Q: What is the starting design, and how does it sit on its target?

The target, an LprI-family lysozyme inhibitor from Desulfovibrio: MNPPTGSQSTAPDADQDDFSPAQADSLFSPAYQACMDRAAGVTTDMQDCIAAELERLEKVIALKQVALAPVLGEERAKSLHEAVVAWESLRKNGSSAMYDPDGGTLSPLIASMWYLEQTARMAQWLNNLGENAE

The starting nanobody: EVQLQASGGGFVQPGGSLRLSCAASGSISSIKVIGWFRQAPGKEREFVSAIFLFFELFSYYADSVKGRFTISRDNSKNTVYLQMNSLRAEDTATYYCAPITNELTDANFPYWGQGTQVTVSS

Modelled complex:
């Protein structure tokens, strides 16, 4: 009844609607992805996955910040420190803004996912800064 | 207040593909999570997939559809999509989309319209 005429089945649809697939996919560890799969939509289990990935990412950030300071030199290291301070405020206050007290039991999860995403992006930036002079 | 309407269902042979649409009657900027659910005759509605709208494409899938279904959003339209590939007979169901405010698998939300029928038959 509905024959696949082949004009639609040529490989281009596999990643058509992925707006930032490489960036989104590479922000979080395979362990995080596996954890979320096992959580099976249970909010408290998903929160545990987020907490574990945050711990990993915060260690990455701490190590990179320490390693970068001597490489960047005094002025750039001061700028990095100020950026990290601003980032801490952004991630905390933005997470609070994402929390809707009338938003049901997903609201705390949504706030945690915002917090996690900002943490992952900082880690990514520091990795890129350390690997690239430009 | 925003109503979500599922469409795009149809008849397809096993192994085929369909793309479902979830269109909002107004702006979806107030909706944080949209989910797809399905219900086969005589069975309870089950979770299929969800997309979290305030982030870089965070999405979640039931095990039975992982790797075959993709949820996405068109930024130029007020619409969420479910691309269904490698369809199987057990995917036959009425598909619904709805905003999610609680547990992803908990259907504690109002229904805002008819679903769209997907029939996979040899």
């Amino acid at each position: 009844m509905n024959p696949p005429t082949g004009s639609q089945s040529t490989a281009p649809d596999a990643d058509q609607d992925d707006f930032s697939p490489a960036q989104a996919d590479s922000l979080f560890s395979p362990a995080y992805q596996a954890c979320m799969d096992r959580a099976a939509g249970v909010t408290t289990d998903m929160q545990d996955c987020i907490a574990a990935e945050l711990e990993r990412l915060e260690k990455v950030i701490a190590l990179k910040q320490v390693a970068l300071a001597p490489v960047l030199g005094e002025e750039r290291a001061k700028s990095l420190h100020e950026a990290v301070v601003a980032w801490e405020s952004l991630r905390k206050n933005g997470s609070s803004a994402m929390y809707d007290p009338d938003g049901g039991t997903l609201s705390p999860l949504i706030a945690s996912m915002w917090y996690l995403e900002q943490t992952a992006r900082m880690a990514q930036w520091l990795n890129n800064l350390g690997e690239n002079a430009e | 207040e925003v109503q979500l309407q599922a469409s795009g269902g149809g008849f397809v042979q096993p192994g085929g593909s369909l793309r479902l649409s979830c269109a909002a009657s107004g702006s979806i900027s107030s909706i944080k999570v949209i989910g797809w659910f399905r219900q086969a005759p005589g069975k309870e509605r089950e979770f299929v997939s969800a997309i979290f709208l305030f982030f870089e494409l965070f999405s979640y899938y039931a095990d039975s559809v992982k790797g075959r279904f993709t949820i996405s959003r068109d930024n130029s339209k007020n619409t969420v999509y479910l691309q269904m590939n490698s369809l199987r007979a057990e995917d036959t169901a009425t598909y619904y989309c709805a905003p999610i405010t609680n547990e992803l698998t908990d259907a504690n939300f109002p229904y805002w319209g008819q679903g769209t029928q997907v029939t996979v038959s040899s």

A: Structures and outcomes here are model predictions, so experiments might show something different. Numbering runs sequentially along each chain, and every swap is in the binder. Binder CDR1 and CDR2 cover a hydrophobic patch around target M98, I110, M113 and W114, while CDR3 hydrogen-bonds to target T43, T105 and L106.

Q: Binder E56 forms a salt bridge with target R121 but lies near the like-charged target E117. Does E56S improve the fit?

A: No, predicted binding is about unchanged, so E56 stays. In a shifted pose, serine only grazes both residues. Losing attraction and repulsion together may cancel out.

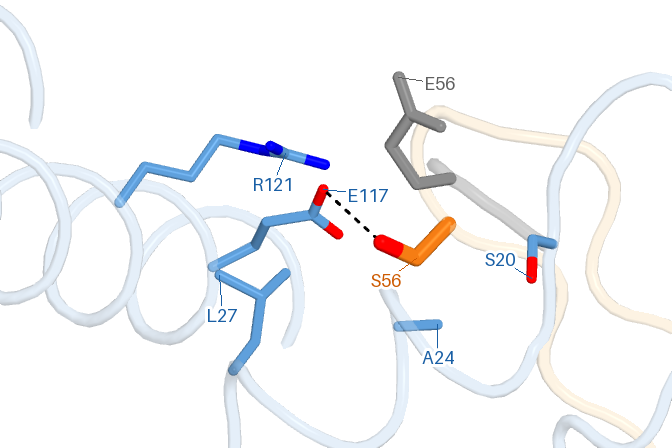
E56S near target E117 and R121, with the old side chain gray, the new one orange and target residues blue. These views use one predicted model apiece and draw its polar contacts as dashes; some don't hold up in repeat predictions, and the text doesn't count them.

Q: F54 in CDR2 rests against target M98. Could F54L strengthen binding?

A: No, predicted binding stays level, and F54 remains. Leucine merely brushes target M98 and I110 as the pose shifts, suggesting the ring contributes little.

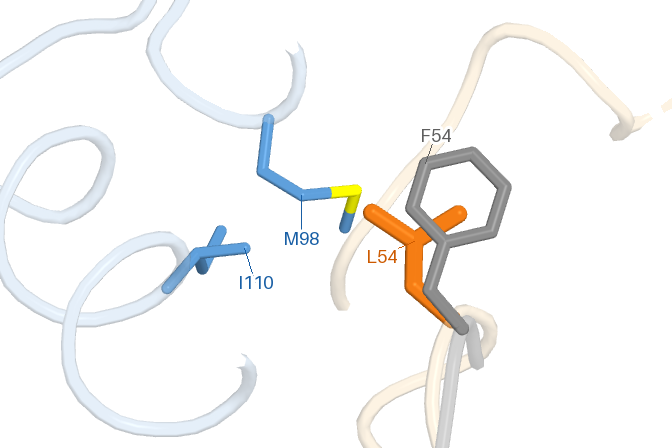
F54L beside target M98 and I110.

Q: K32 in CDR1 touches target I110. In CDR2, L57 has no steady partner and F58 meets target F28 and M113. Is binding impaired by K32Y, L57F and F58Y together?

A: Not at all; it is predicted to improve, making this the working design. The pose adjusts so that Y32 meets target M98 and I110, F57 reaches target L27, and Y58 lies against target M36, M46 and M113. Broader hydrophobic contact may help, though no single swap can be credited.

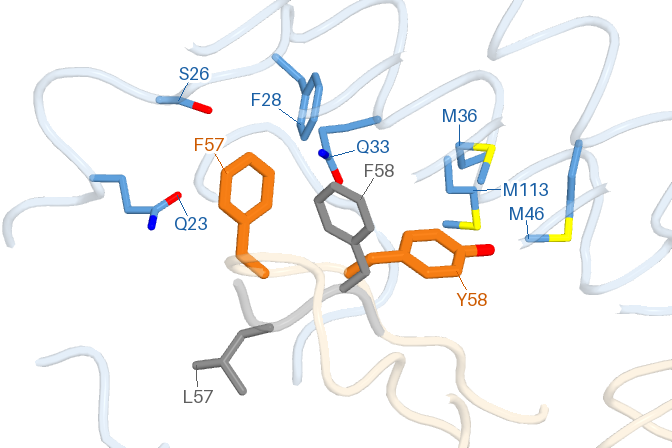
F58Y and L57F near target F28, M36, M46 and M113.

Q: E103 in CDR3 hydrogen-bonds to the side chain and backbone of target T43. Would E103L give a better binder?

A: No, it is a large predicted setback, with no reliable placement on the target, so E103 stays. Leucine's side chain cannot hydrogen-bond, which probably removes a polar anchor.

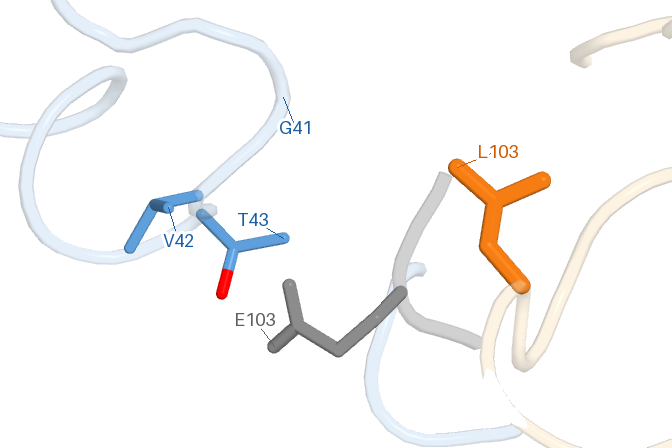
E103L overlaid on the earlier pose, near target G41, V42 and T43.

Q: Binder F57 touches target L27, and binder N102 hydrogen-bonds to target T105. Does binding survive F57S with N102R?

A: Yes, predicted binding improves, and both carry forward. S57 has no steady contact, but R102 lies along target G103 and G104, bonds to the backbone of target D102, and pairs backbones with target T105 and L106. In the shifted pose, binder Y58 gains a bond to target M36's backbone, while E103 loses its bond to target T43's backbone. A closer grip on the target loop could explain the gain, though neither swap is isolated.

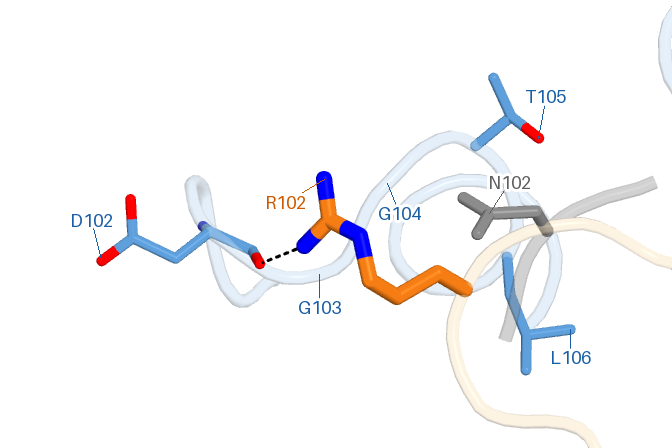
N102R along target D102 through L106.

Q: Binder Y32 touches target M98 and I110, F55 meets target M113, W114 and E117, and R102 holds that loop. How does the candidate with Y32F, F55W and R102Q compare?

A: It probably underperforms the working design and is dropped. F32 keeps the same partners and Q102 still bonds to the loop, but W55 moves toward target E117 and R121 as the pose shifts. Binder Y58 also loses its bond to target M36. Leaving the hydrophobic patch may be costly, though the swaps cannot be separated.

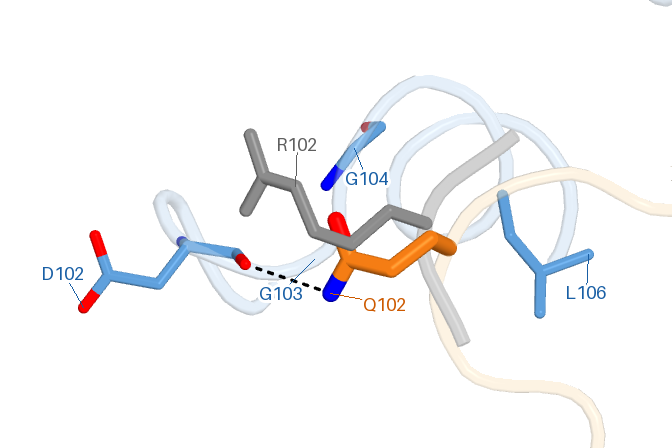
R102Q beside target D102, G103, G104 and L106.

Q: Binder F54 now has no steady target contact. Does F54K improve the interface?

A: Yes, predicted binding improves, and K54 joins the working design. Lysine has no steady partner either, and although binder L104 gains contact with target T43, the contacts do not really explain the result.

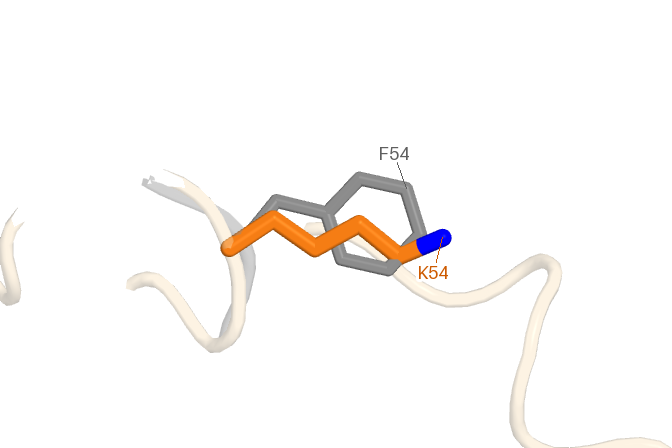
F54K, with no target residue close enough to draw.

Q: Binder Y32 touches target I110, V33 touches target L106, F55 covers target I110, M113 and W114, and E56 bonds to target S26. Could Y32V, V33T, F55Y and E56K boost binding?

A: No, they likely reduce it sharply, and none is kept. No dependable pose emerges. Smaller or more polar CDR1 side chains may suit the hydrophobic patch poorly, but the cause is unresolved.

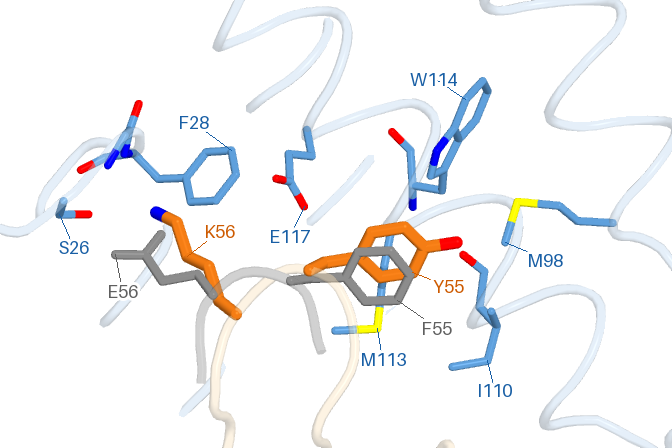
F55Y and E56K overlaid on the earlier pose, near target S26, F28, M113 and W114.

Q: Binder Y58 bonds to the backbone of target M36, A40 and G41. In CDR3, I100 grazes target L106, R102 grips the loop, and L104 touches target G41, T43 and L109. Is binding impaired by Y58N, I100F, R102I and L104Q?

A: Yes, severely in the prediction, so the working design stands. The candidate finds no convincing placement, plausibly because several anchors change at once.

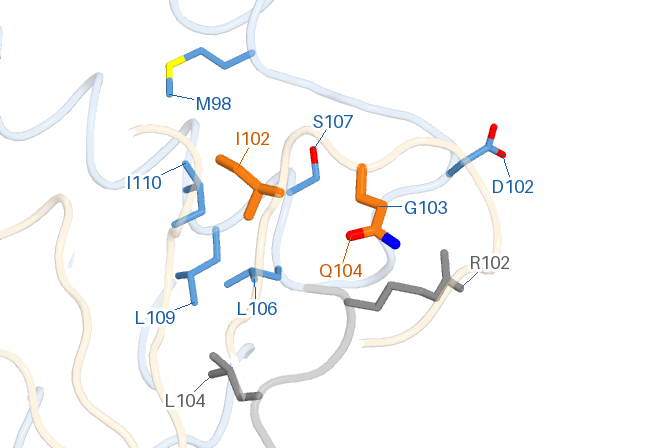
R102I and L104Q overlaid on the earlier pose, near target D102, L106 and L109.

Q: Binder Y32 and F55 sit on the hydrophobic patch, and Y58 bonds to the target backbone. Would Y32L, F55L and Y58F be an upgrade?

A: No, they are a major predicted setback and are discarded. The binder lands elsewhere, with L32 on target P70, L55 near target E74, and F58 against target A77, K78 and H81. The lost rings and Y58's hydroxyl may together hold it at its usual site.

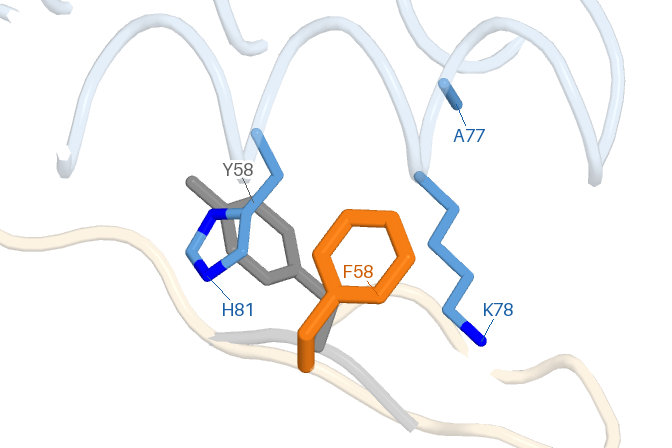
Y58F near target A77, K78 and H81, with the old binder overlaid on the new pose.

Q: Binder E56 bonds to target S26, T101 skims target G103 and L106, and Y58 and R102 keep their backbone bonds. Does binding survive E56S, Y58F, T101E and R102N intact?

A: No, it is predicted to weaken, so these are left behind. The pose shifts: S56 grazes target D25 and M113, E101 takes over the backbone pairing, and N102 bonds to target T105. F58 touches target Y32, M36 and M113 but lacks a hydroxyl for bonding. That loss, or arginine's reach to target D102, may matter.

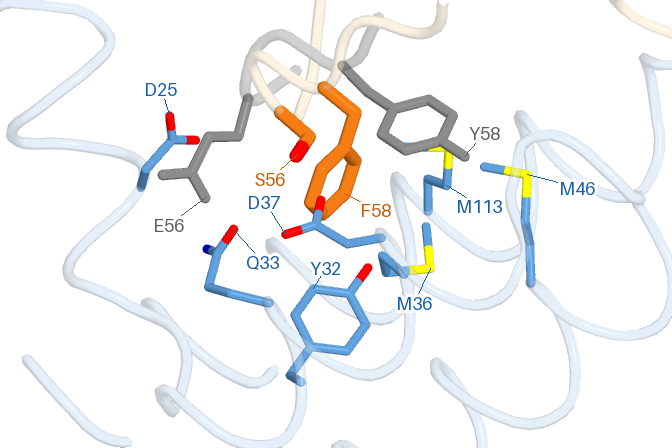
Y58F and E56S near target D25, Y32, M36 and M113.

Q: Binder S29 in CDR1 and F109 in CDR3 have no steady partners, E56 contacts target S26 and F28, and I100 skims target L106. How do S29Q, E56S, I100V and F109S fare together?

A: This candidate probably outperforms the working design and replaces it. S56 hydrogen-bonds to target D25, V100 still skims target L106, and Q29 and S109 make no steady contact. Serine may suit an acidic neighbour better than glutamate does, but E56S alone was neutral earlier, so the credit is uncertain.

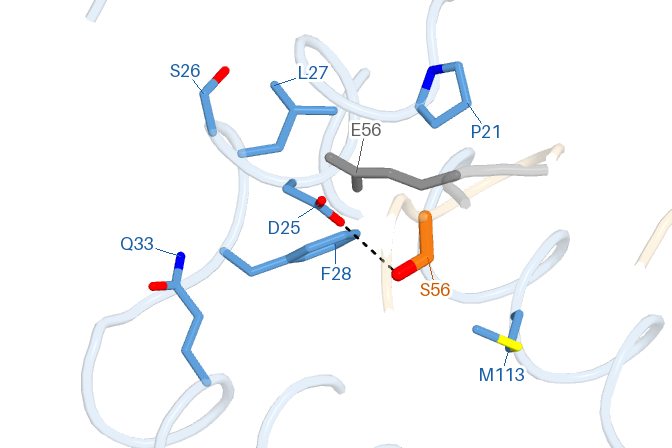
E56S near target D25, S26 and F28.

Q: Binder F55 nestles among target M98, I110, M113 and W114. Does F55Y improve the fit?

A: No, predicted binding is about the same, and F55 stays. Tyrosine keeps those partners despite a pose shift, suggesting the ring does the work and the hydroxyl is tolerated.

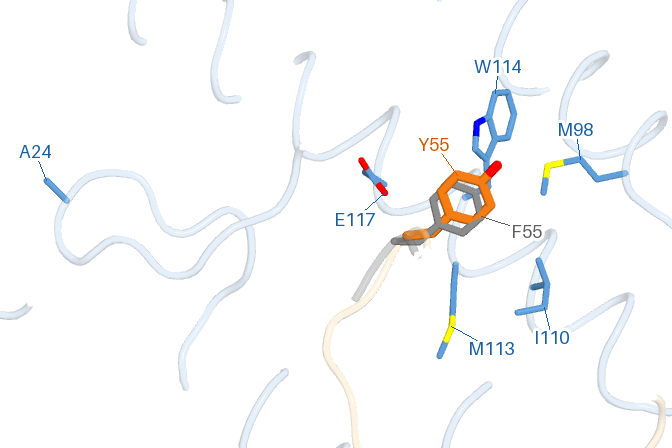
F55Y among target M98, I110, M113 and W114.

Q: Binder Y32 rests on target I110, and L53 in CDR2 brushes target P21. Could Y32R with L53F strengthen binding?

A: No, binding likely falls steeply, and neither is kept. R32 still reaches target I110, while F53 has no steady partner. The pose shifts, costing binder F55 its contact with target M113, and binder Y58 and E103 their bonds to the backbone of target A40 and T105, respectively. Either swap might be unseating these anchors.

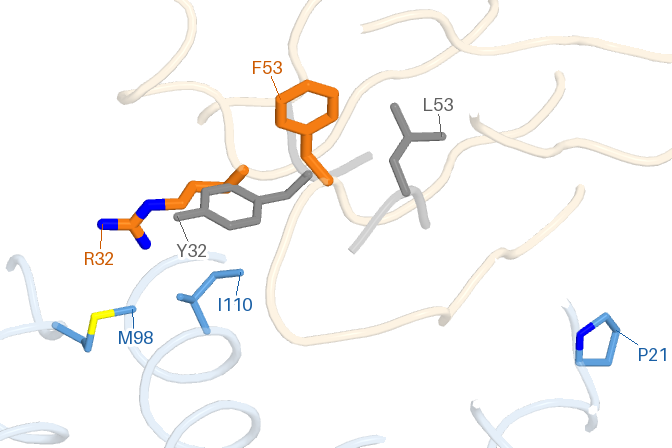
Y32R and L53F near target P21, M98 and I110.

Q: Binder T101 skims target G103 and L106, while L104 fits against target G41, M46 and L109. Is binding impaired by T101F and L104Y?

A: Yes, predicted binding is far poorer, with no trustworthy pose, so both are dropped. Bulky rings may crowd CDR3 where it runs close to the target.

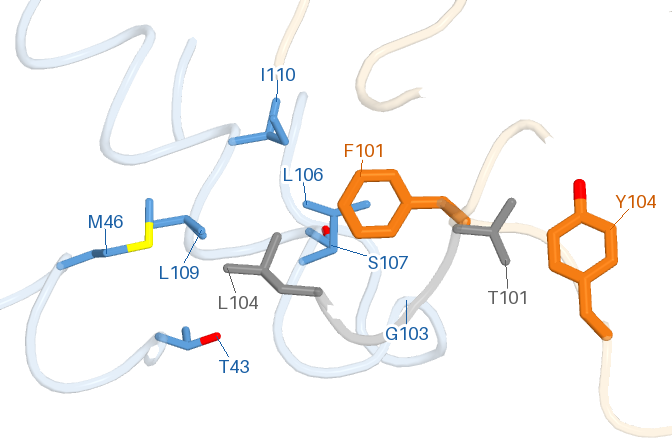
L104Y and T101F overlaid on the earlier pose, near target M46, L106 and L109.

Q: Which design comes out best?

A: The one carrying S29Q, K32Y, F54K, E56S, L57S, F58Y, I100V, N102R and F109S. It is predicted to bind far better than the start, with moderate confidence in its interface.

Its sequence: EVQLQASGGGFVQPGGSLRLSCAASGSIQSIYVIGWFRQAPGKEREFVSAIFLKFSSYSYYADSVKGRFTISRDNSKNTVYLQMNSLRAEDTATYYCAPVTRELTDANSPYWGQGTQVTVSS

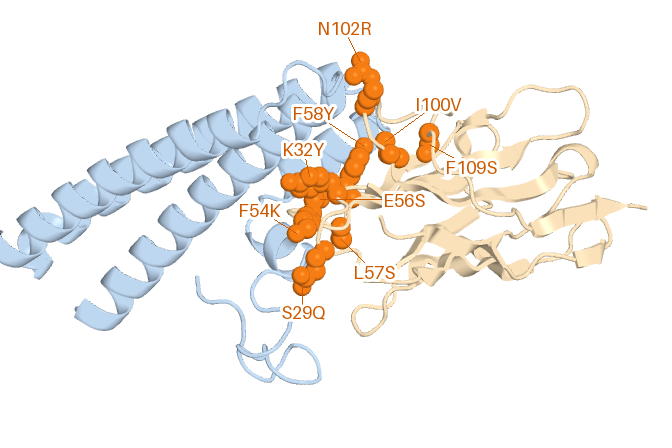
The final complex, with the target pale blue, the binder pale orange and changed side chains as orange spheres.

Q: What does this target want from a binder?

A: The predictions favor aromatic rings at binder positions 32, 52 and 55, covering the patch around target M98, I110, M113 and W114. They favor tyrosine at 58, bonding to the backbone of target M36, A40 and G41, and small polar residues at 56 and 57 beside target D25. In CDR3, they favor R102 along the target's D102 loop, E103 bonding to target T105, and leucine at 104 against target M46 and L109. Binder position 54 needs no ring.

The clearest thing to avoid is leucine in place of binder E103. Removing Y58's hydroxyl, replacing Y32 or R102, and putting rings at 101 and 104 also look unfavorable, though that evidence comes only from combined swaps.